Nanobody mutations at a helix and its neighboring loops in ComE

An aspartate sits among glutamates on a helix of competence protein ComE from an unclassified Limnohabitans. That helix and the loops near it form the site for a nanobody (VHH), whose three binding loops are CDR1, CDR2 and CDR3.

The target, which may be one domain of the protein: MLKKITAALLAFGFAGLTWAQHIDLNKATEVELDALKGVGPVLSKAVMDERKKAPFKDWEDATSRVKGLGPQKASSLSEQGVRVQGSAYNAKVANPKPAPAKN

The starting nanobody: QVQLQESGGGLVQAGGSLRLSCAASGSVSGFYYMGWYRQAPGKEREQVAGILGGRHTTYADSVKGRFTISRDNDTVYLQMNSLKPEDTAVYYCAATALAGSLENLRPDYWGQGTQVTVSS

Modelled complex:
Amino acid sequence: MLKKITAALLAFGFAGLTWAQHIDLNKATEVELDALKGVGPVLSKAVMDERKKAPFKDWEDATSRVKGLGPQKASSLSEQGVRVQGSAYNAKVANPKPAPAKN
Amino acid sequence: QVQLQESGGGLVQAGGSLRLSCAASGSVSGFYYMGWYRQAPGKEREQVAGILGGRHTTYADSVKGRFTISRDNDTVYLQMNSLKPEDTAVYYCAATALAGSLENLRPDYWGQGTQVTVSS
Repeated sequence: MLKKITAALLAFGFAGLTWAQHIDLNKATEVELDALKGVGPVLSKAVMDERKKAPFKDWEDATSRVKGLGPQKASSLSEQGVRVQGSAYNAKVANPKPAPAKN
Repeated sequence: QVQLQESGGGLVQAGGSLRLSCAASGSVSGFYYMGWYRQAPGKEREQVAGILGGRHTTYADSVKGRFTISRDNDTVYLQMNSLKPEDTAVYYCAATALAGSLENLRPDYWGQGTQVTVSS
């Protein structure tokens, strides 16, 4: 018998109650950004520098202004819990047509 | 179905050392945050140490200079040196998979706890 189940079962909305915190690109500290997979000091500083000029309006704004923040990186960060103005990255809306090959 | 499992607890004399380990099992990898917490009888659970990503560490004032958190992928360690009787508690490993605000950080996953007892 699992004696500790009672406390866990009292949180009954387990699947519907998410503790998953989201960080917003407009509010995250440099430390919080630097801890993300695929974000090193160069990218985190680039985010902070561009944010200083103006808050990001959406993911399209962020990806266009921040060097090193392309569609694949944006998708990865959104999967890790990063938002812009509360919205997750949607590759269909932000980049609805495949970009022509440049190489 | 992530599970965290602590090991390395036990009975030790004051001034001694212990090393706690916590390994994750399941399909999740790359936790955003891992940390150690402790709870003595009749007291609130408190953060002892935390590591954000793979490099940013924090410590409770009461353990600073004596405890060291470190991490290797999904395994987190706590090296506890110069142990005192007041370090006696159940120690819990905890982790957060998704990024979140440090002010509101609440671990998604908790271990079962391992007893650390420091005798005088």

Numbering runs sequentially along each chain rather than by an antibody scheme. All structures are modeled, and every verdict on binding is a prediction drawn from them, not a measurement. Each variant is made from, and compared with, the best design so far, called the template. Mutations are always in the nanobody.

1. What does Arg55→Tyr do in CDR2? The variant scores far below the template. Arg55 forms a salt bridge with the target's Asp34, which a neutral tyrosine cannot replace. The variant has no reliable pose to inspect, but the charge pair probably helps anchor the loop.

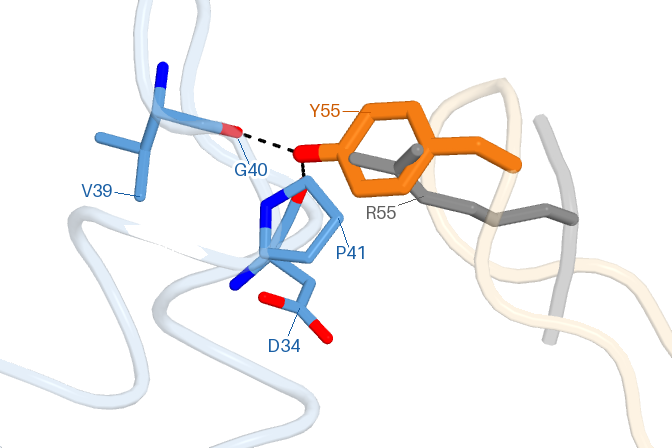
Arg55→Tyr near target Asp34 and Pro41, with the old side chain gray, the new one orange and target residues blue. In every panel, a dashed line is a polar contact in that particular model; a bond that most other predictions lack is treated as absent in the text.

2. How does Gly100→Pro fare in CDR3? It is expected to be a weaker binder. Gly100 only grazes target Gln21, His22, Ile23 and Glu32, and the variant cannot be placed with confidence. Proline restricts the backbone and removes its NH group, which may not suit this point in the loop.

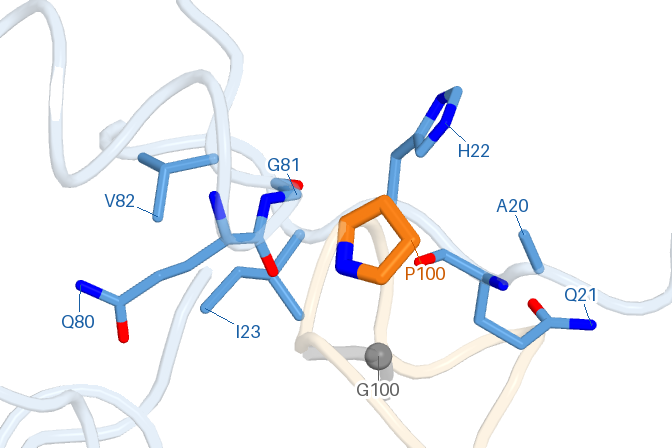
Gly100→Pro, laid onto the earlier pose, near target Gln21, His22 and Ile23.

3. What comes of Gly53→Glu + His56→Gln in CDR2? The pair scores far below the template. Gly53 lies lightly against target Ala35, and His56 packs on target Val31. The new pose is uncertain. Glutamate adds bulk and negative charge near an acidic helix, while glutamine gives up a flat ring, so either could be responsible.

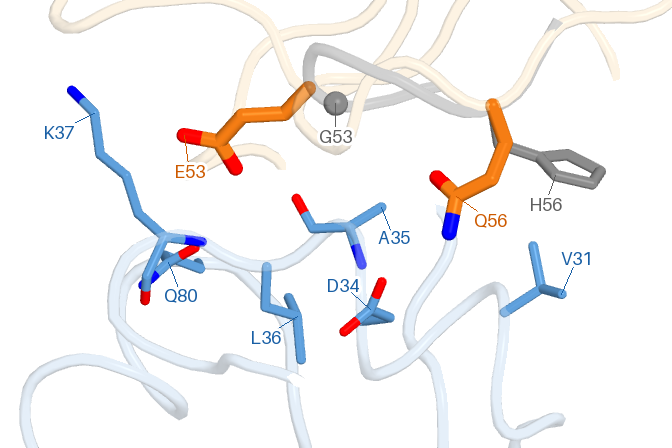
Gly53→Glu + His56→Gln, laid onto the earlier pose, near target Val31, Asp34 and Ala35.

4. What follows from Tyr32→Lys in CDR1? A much weaker binder is expected. The nanobody's Tyr32 hydrogen-bonds to the backbone of the target's Glu32 and rests on its Ala35 and Leu36. No dependable pose emerges with lysine. Its positive charge might seem suited to an acidic site, but this spot appears to need a broad ring with a polar tip.

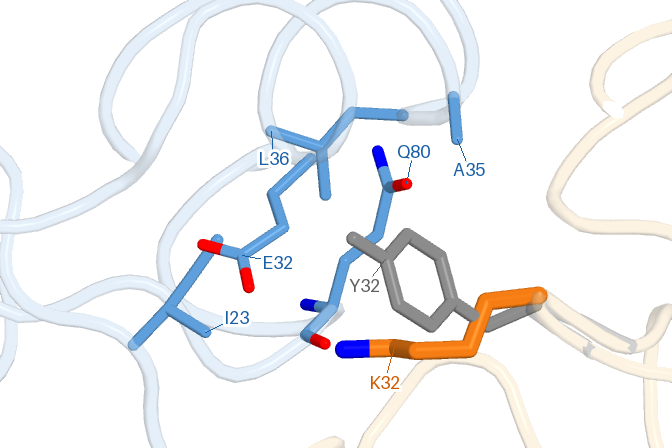
Tyr32→Lys, laid onto the earlier pose, near target Glu32, Ala35 and Leu36.

5. Where does Ser101→Pro leave CDR3? This variant scores above the template and replaces it. Serine skims target His22, Ile23 and Glu32; proline does the same in a shifted pose and also brushes Gln21. Such light contacts explain little, so the gain may come from stiffening the loop in a useful shape.

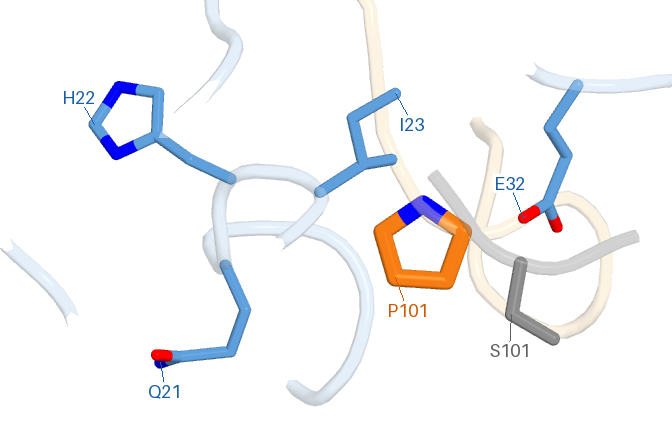
Ser101→Pro beside target Gln21, His22, Ile23 and Glu32.

6. What is the effect of Gly30→Tyr in CDR1? It is expected to be a stronger binder and becomes the template. Glycine has no lasting contact with the target. Tyrosine hydrogen-bonds to the backbone of target Ala35 and lies against Leu36 and Lys37, apparently putting unused surface at the end of the helix to work.

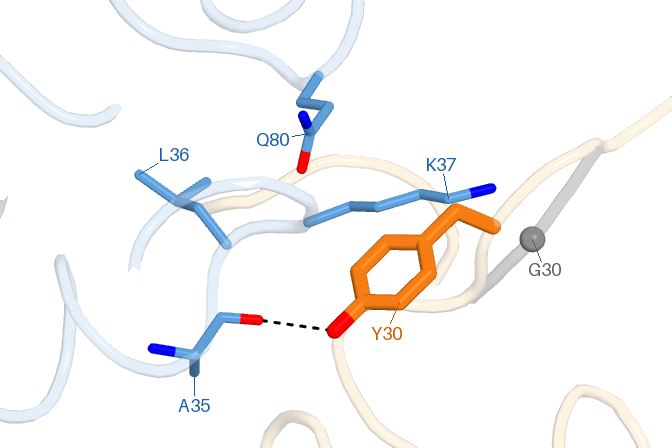
Gly30→Tyr beside target Ala35, Leu36 and Lys37.

7. How does Ala99→Arg compare in CDR3? It scores far below the template. Ala99 packs on target Ile23, and its backbone hydrogen-bonds to that of target Gln80. Arginine touches both residues but loses the bond. The nanobody's Leu98 also leaves Gln80, and its Glu103 comes near the like-charged target Glu32. The long side chain probably cannot fit without displacing the loop.

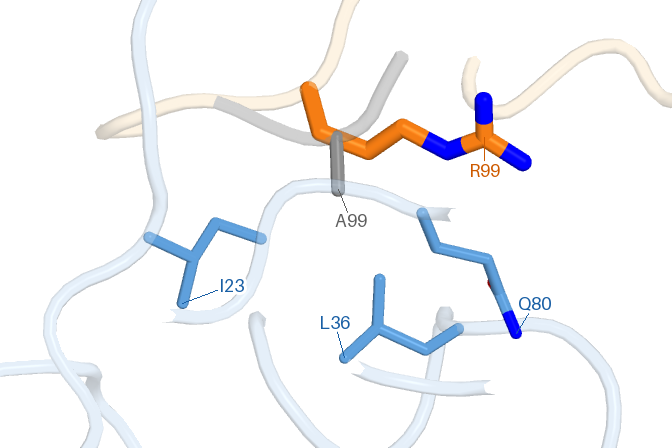
Ala99→Arg among target Ile23, Leu36 and Gln80.

8. And what about Ala99→Leu? This too is expected to be a much weaker binder. Leucine reaches target Ile23 and Leu36, but the backbone bond to Gln80 again disappears. The pose moves, and the nanobody's Tyr32 trades its hold on target Glu32 for a hydrogen bond to Gln80. With charged and nonpolar replacements both faring badly, size is the likely problem.

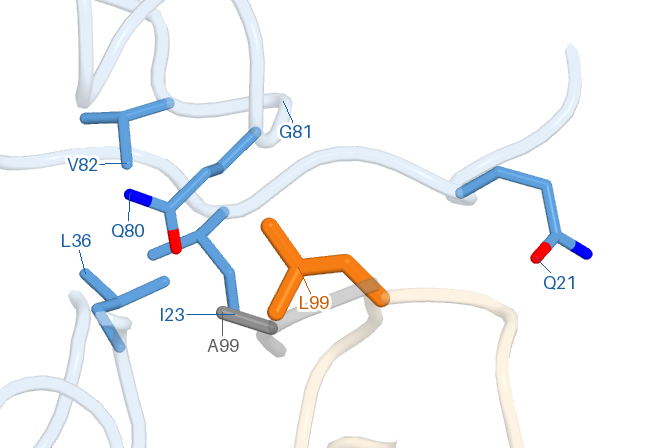
Ala99→Leu among target Ile23, Leu36 and Gln80.

9. What happens with Gly53→Leu + Leu98→Thr, in CDR2 and CDR3? The variant scores far below the template. Leu53 presses on target Ala35, while the shorter Thr98 barely reaches target Gln80, where leucine packed. In the altered pose, the nanobody's Tyr30 loses its hold on target Ala35 and Leu36. Crowding at one position and lost packing at the other are both plausible causes.

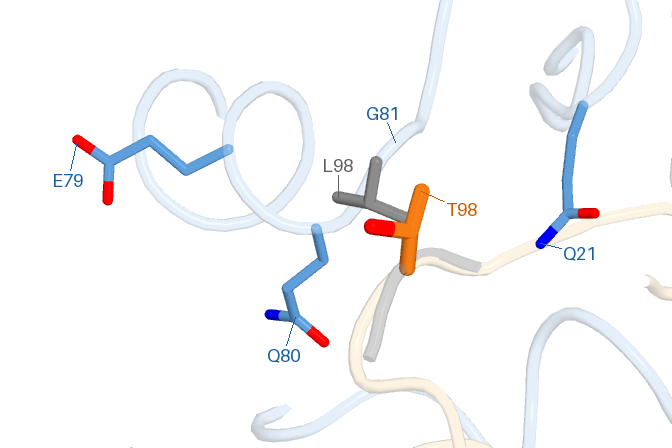
Leu98→Thr near target Gln21, Gln80 and Gly81.

10. What do Gly54→Arg + Gly100→Val bring to CDR2 and CDR3? Together they score above the template, and both are carried forward. Where Gly54 made no steady contact, arginine hydrogen-bonds to the backbone of target Asp34, Leu36 and Val39. Carbonyls exposed at a helix end are natural partners for its positive group. Val100 packs on target Gln21, and the pose adjusts so that the nanobody's Pro101 settles on His22 and Ile23, though its Asn104 loses a hydrogen bond to Gln21. The credit cannot be divided between the mutations.

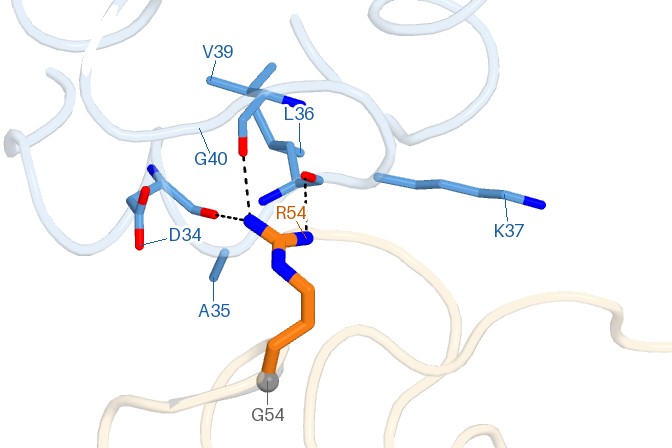
Gly54→Arg, with the old binder laid onto the new pose, near target Asp34, Leu36 and Val39.

11. What does Leu102→Tyr change in CDR3? It scores about level with the template, which stays. Both residues pack on target Glu32 and hydrogen-bond to it through their own backbone, an interaction that needs no particular side chain. The nanobody's Val100 slips off target Gln21 at no evident cost.

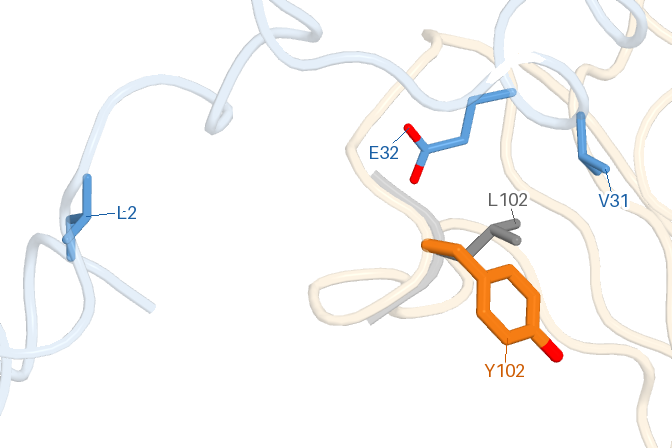
Leu102→Tyr near target Val31 and Glu32.

12. How does Asn104→Gln play out in CDR3? Predicted binding is essentially unchanged, and the template is kept. Asparagine hardly touches target Gln21, whereas the longer glutamine packs on it and hydrogen-bonds to its backbone. The pose shifts and the nanobody's Val100 loses that same residue, so one contact may simply replace another.

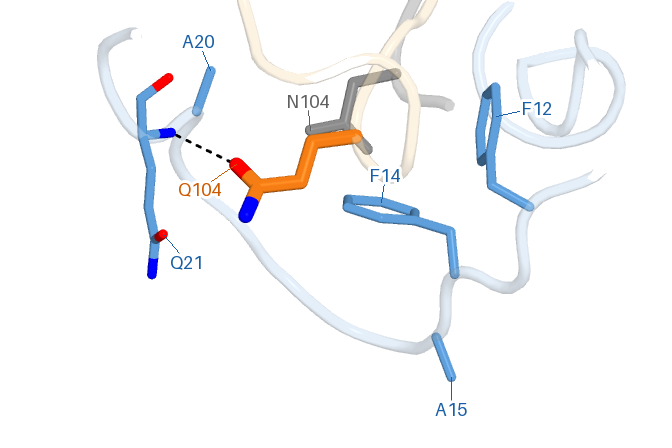
Asn104→Gln near target Ala20 and Gln21.

13. What results from Gly50→Ala in CDR2? The variant scores about the same as the template and is not adopted. Neither residue makes a steady contact with the target, so the extra methyl group seems to be tolerated without adding anything.

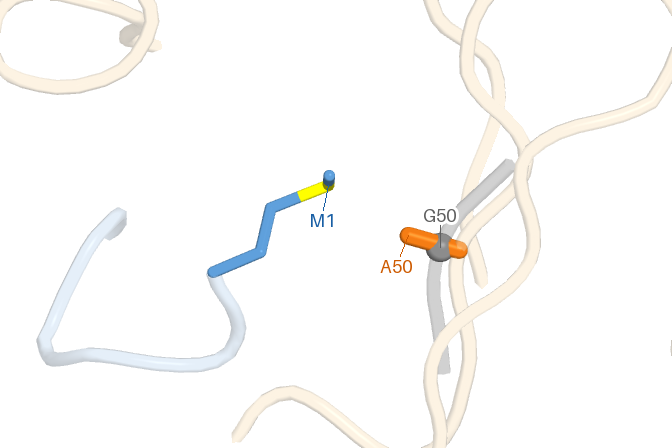
Gly50→Ala, drawn with target Met1.

14. Where do Leu102→Ala + Leu105→Ile take CDR3? The pair scores on a par with the template, which remains in place. Ala102 keeps both the backbone hydrogen bond and the packing with target Glu32, which the nanobody's Leu52 now touches too. Position 105 stays clear of the target. With alanine, leucine and tyrosine all accommodated, position 102 appears to work mainly through its backbone.

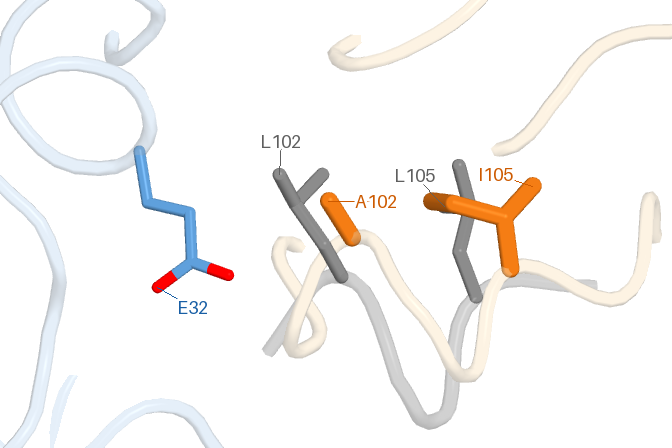
Leu102→Ala + Leu105→Ile, with the old binder laid onto the new pose, near target Glu32.

15. What is the outcome of Tyr30→Ser + Gly53→Lys, in CDR1 and CDR2? A far weaker binder is expected. Serine gives up tyrosine's hold on target Ala35 and Leu36 and only grazes Lys37. Lys53 packs on Ala35 and bonds to the backbone of target Asp34, Leu36 and Val39. These are already partners of the nanobody's Arg54, which loses Val39 as the pose moves. The lost ring and this apparent competition could each contribute.

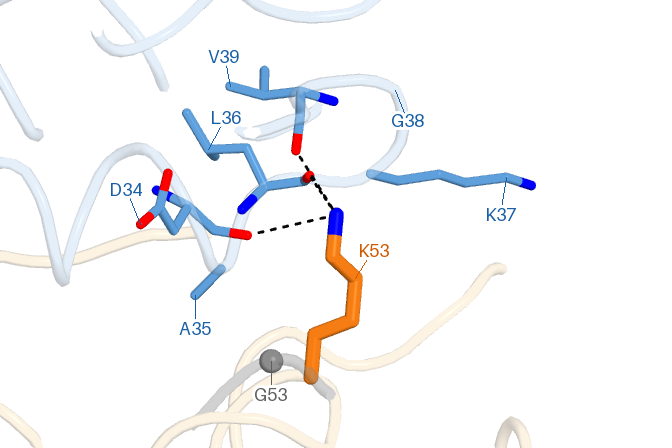
Gly53→Lys, with the old binder laid onto the new pose, near target Asp34, Ala35, Leu36 and Val39.

16. What does Gly53→Leu do on its own? It scores far below the template. Leucine gains packing on target Ala35 and Lys37, but the pose shifts, pulling the nanobody's Tyr30 off target Leu36 and ending Tyr32's packing on target Glu32. Leucine alone is thus enough to do harm. Glycine probably lets CDR2 lie close to the helix, which also fits the results with glutamate and lysine here.

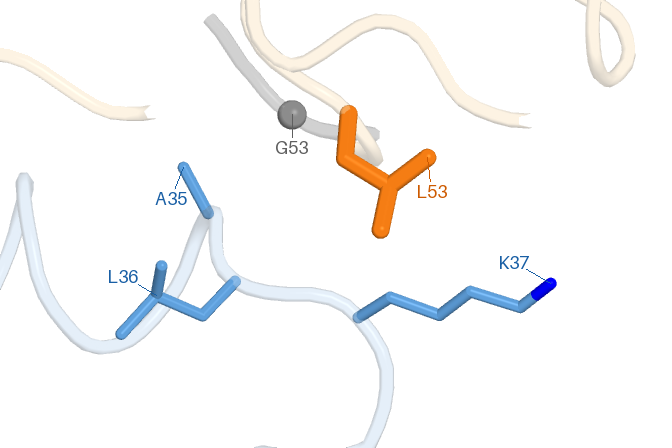
Gly53→Leu, with the old binder laid onto the new pose, near target Ala35, Leu36 and Lys37.

17. How does Pro101→Leu fare in CDR3? This variant is expected to be a weaker binder. Proline now fits against target Gln21, His22 and Ile23, and leucine retains only Ile23. Since proline outscores both serine and leucine, its compact, rigid ring seems to matter more than nonpolar character alone.

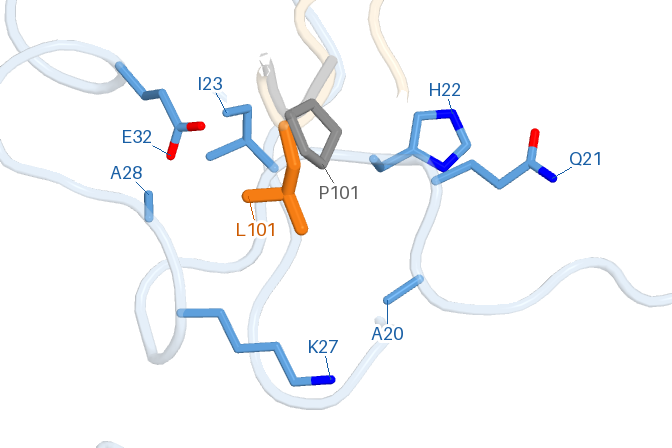
Pro101→Leu beside target Gln21, His22 and Ile23.

18. What comes of Leu98→Tyr in CDR3? It scores roughly even with the template, which is retained. Tyrosine packs on target Gln80 as leucine does, suggesting that either large side chain will serve. Once more the nanobody's Val100 leaves target Gln21 without a clear penalty, so that contact looks dispensable.

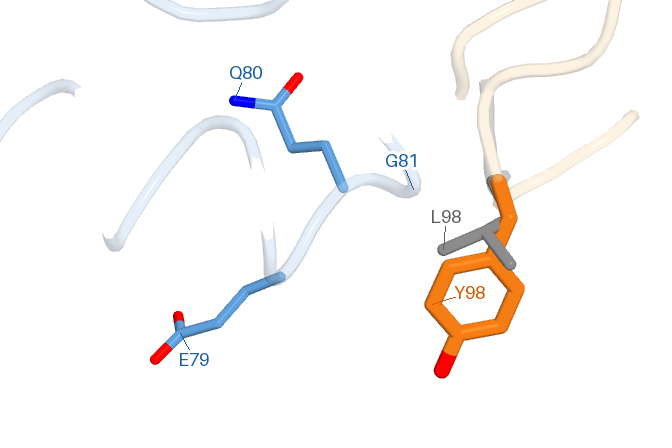
Leu98→Tyr near target Glu79, Gln80 and Gly81.

19. What do Tyr30→Glu + Tyr32→Arg do in CDR1? The pair scores far below the template. Glu30 makes a salt bridge with target Lys37, and Arg32 packs on Lys37 and bonds to the backbone of target Ala35. Gone, in a changed pose, is the tyrosines' coverage of target Ile23, Glu32 and Leu36, and the nanobody's Arg54 loses target Val39. An exposed charge pair seems a poor exchange for aromatic packing, though neither mutation is isolated.

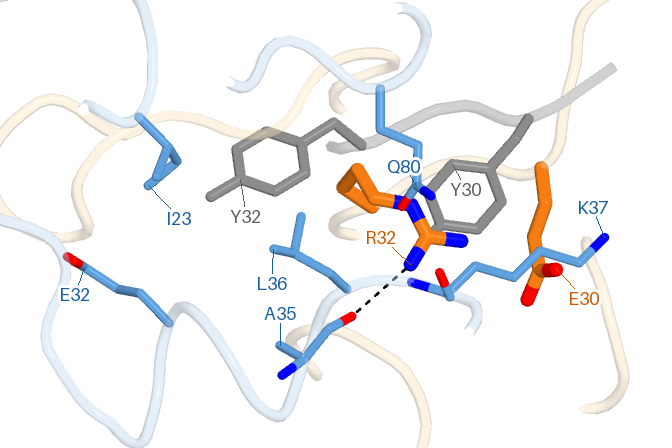
Tyr30→Glu + Tyr32→Arg near target Glu32, Ala35, Leu36 and Lys37.

The best design overall is variant 10, carrying Gly30→Tyr + Gly54→Arg + Gly100→Val + Ser101→Pro. It scores far above the starting nanobody, and its interface is predicted with confidence.

Its sequence: QVQLQESGGGLVQAGGSLRLSCAASGSVSYFYYMGWYRQAPGKEREQVAGILGRRHTTYADSVKGRFTISRDNDTVYLQMNSLKPEDTAVYYCAATALAVPLENLRPDYWGQGTQVTVSS

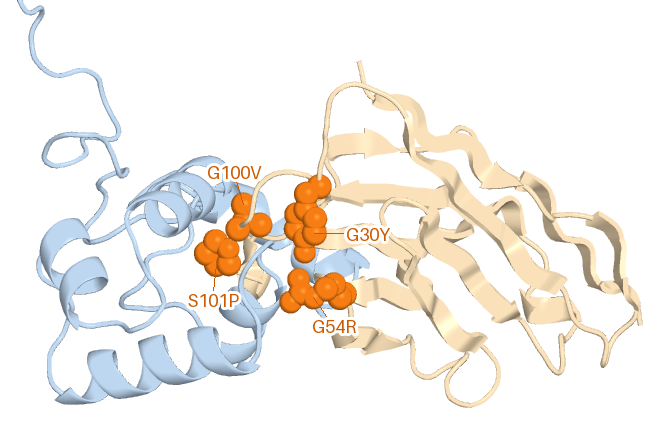
The final complex, with the target pale blue, the nanobody pale orange and the side chains that differ from the start as orange spheres.

The predictions favor a binder that covers the target's helix with rings and meets its end with positive charge. In CDR1, that means tyrosines at 30 and 32, packing around target Leu36 and hydrogen-bonding to the helix backbone. In CDR2, it means Arg55 paired with target Asp34, alongside His56 on Val31 and Asp34. Arg54 adds bonds to the target backbone from Asp34 to Val39, although its benefit is seen only together with Val100.

In CDR3, the models prefer a small alanine at 99, preserving the backbone bond to target Gln80, and proline at 101 against target Gln21, His22 and Ile23. Position 98 accepts leucine or tyrosine on Gln80, and position 102 can vary while its backbone holds target Glu32.

The changes to avoid, on these predictions, are replacing Gly53, enlarging Ala99, putting proline at 100, removing the charge at 55 and trading the CDR1 tyrosines for small or charged residues. New contacts tend to help only when the existing anchors stay in place.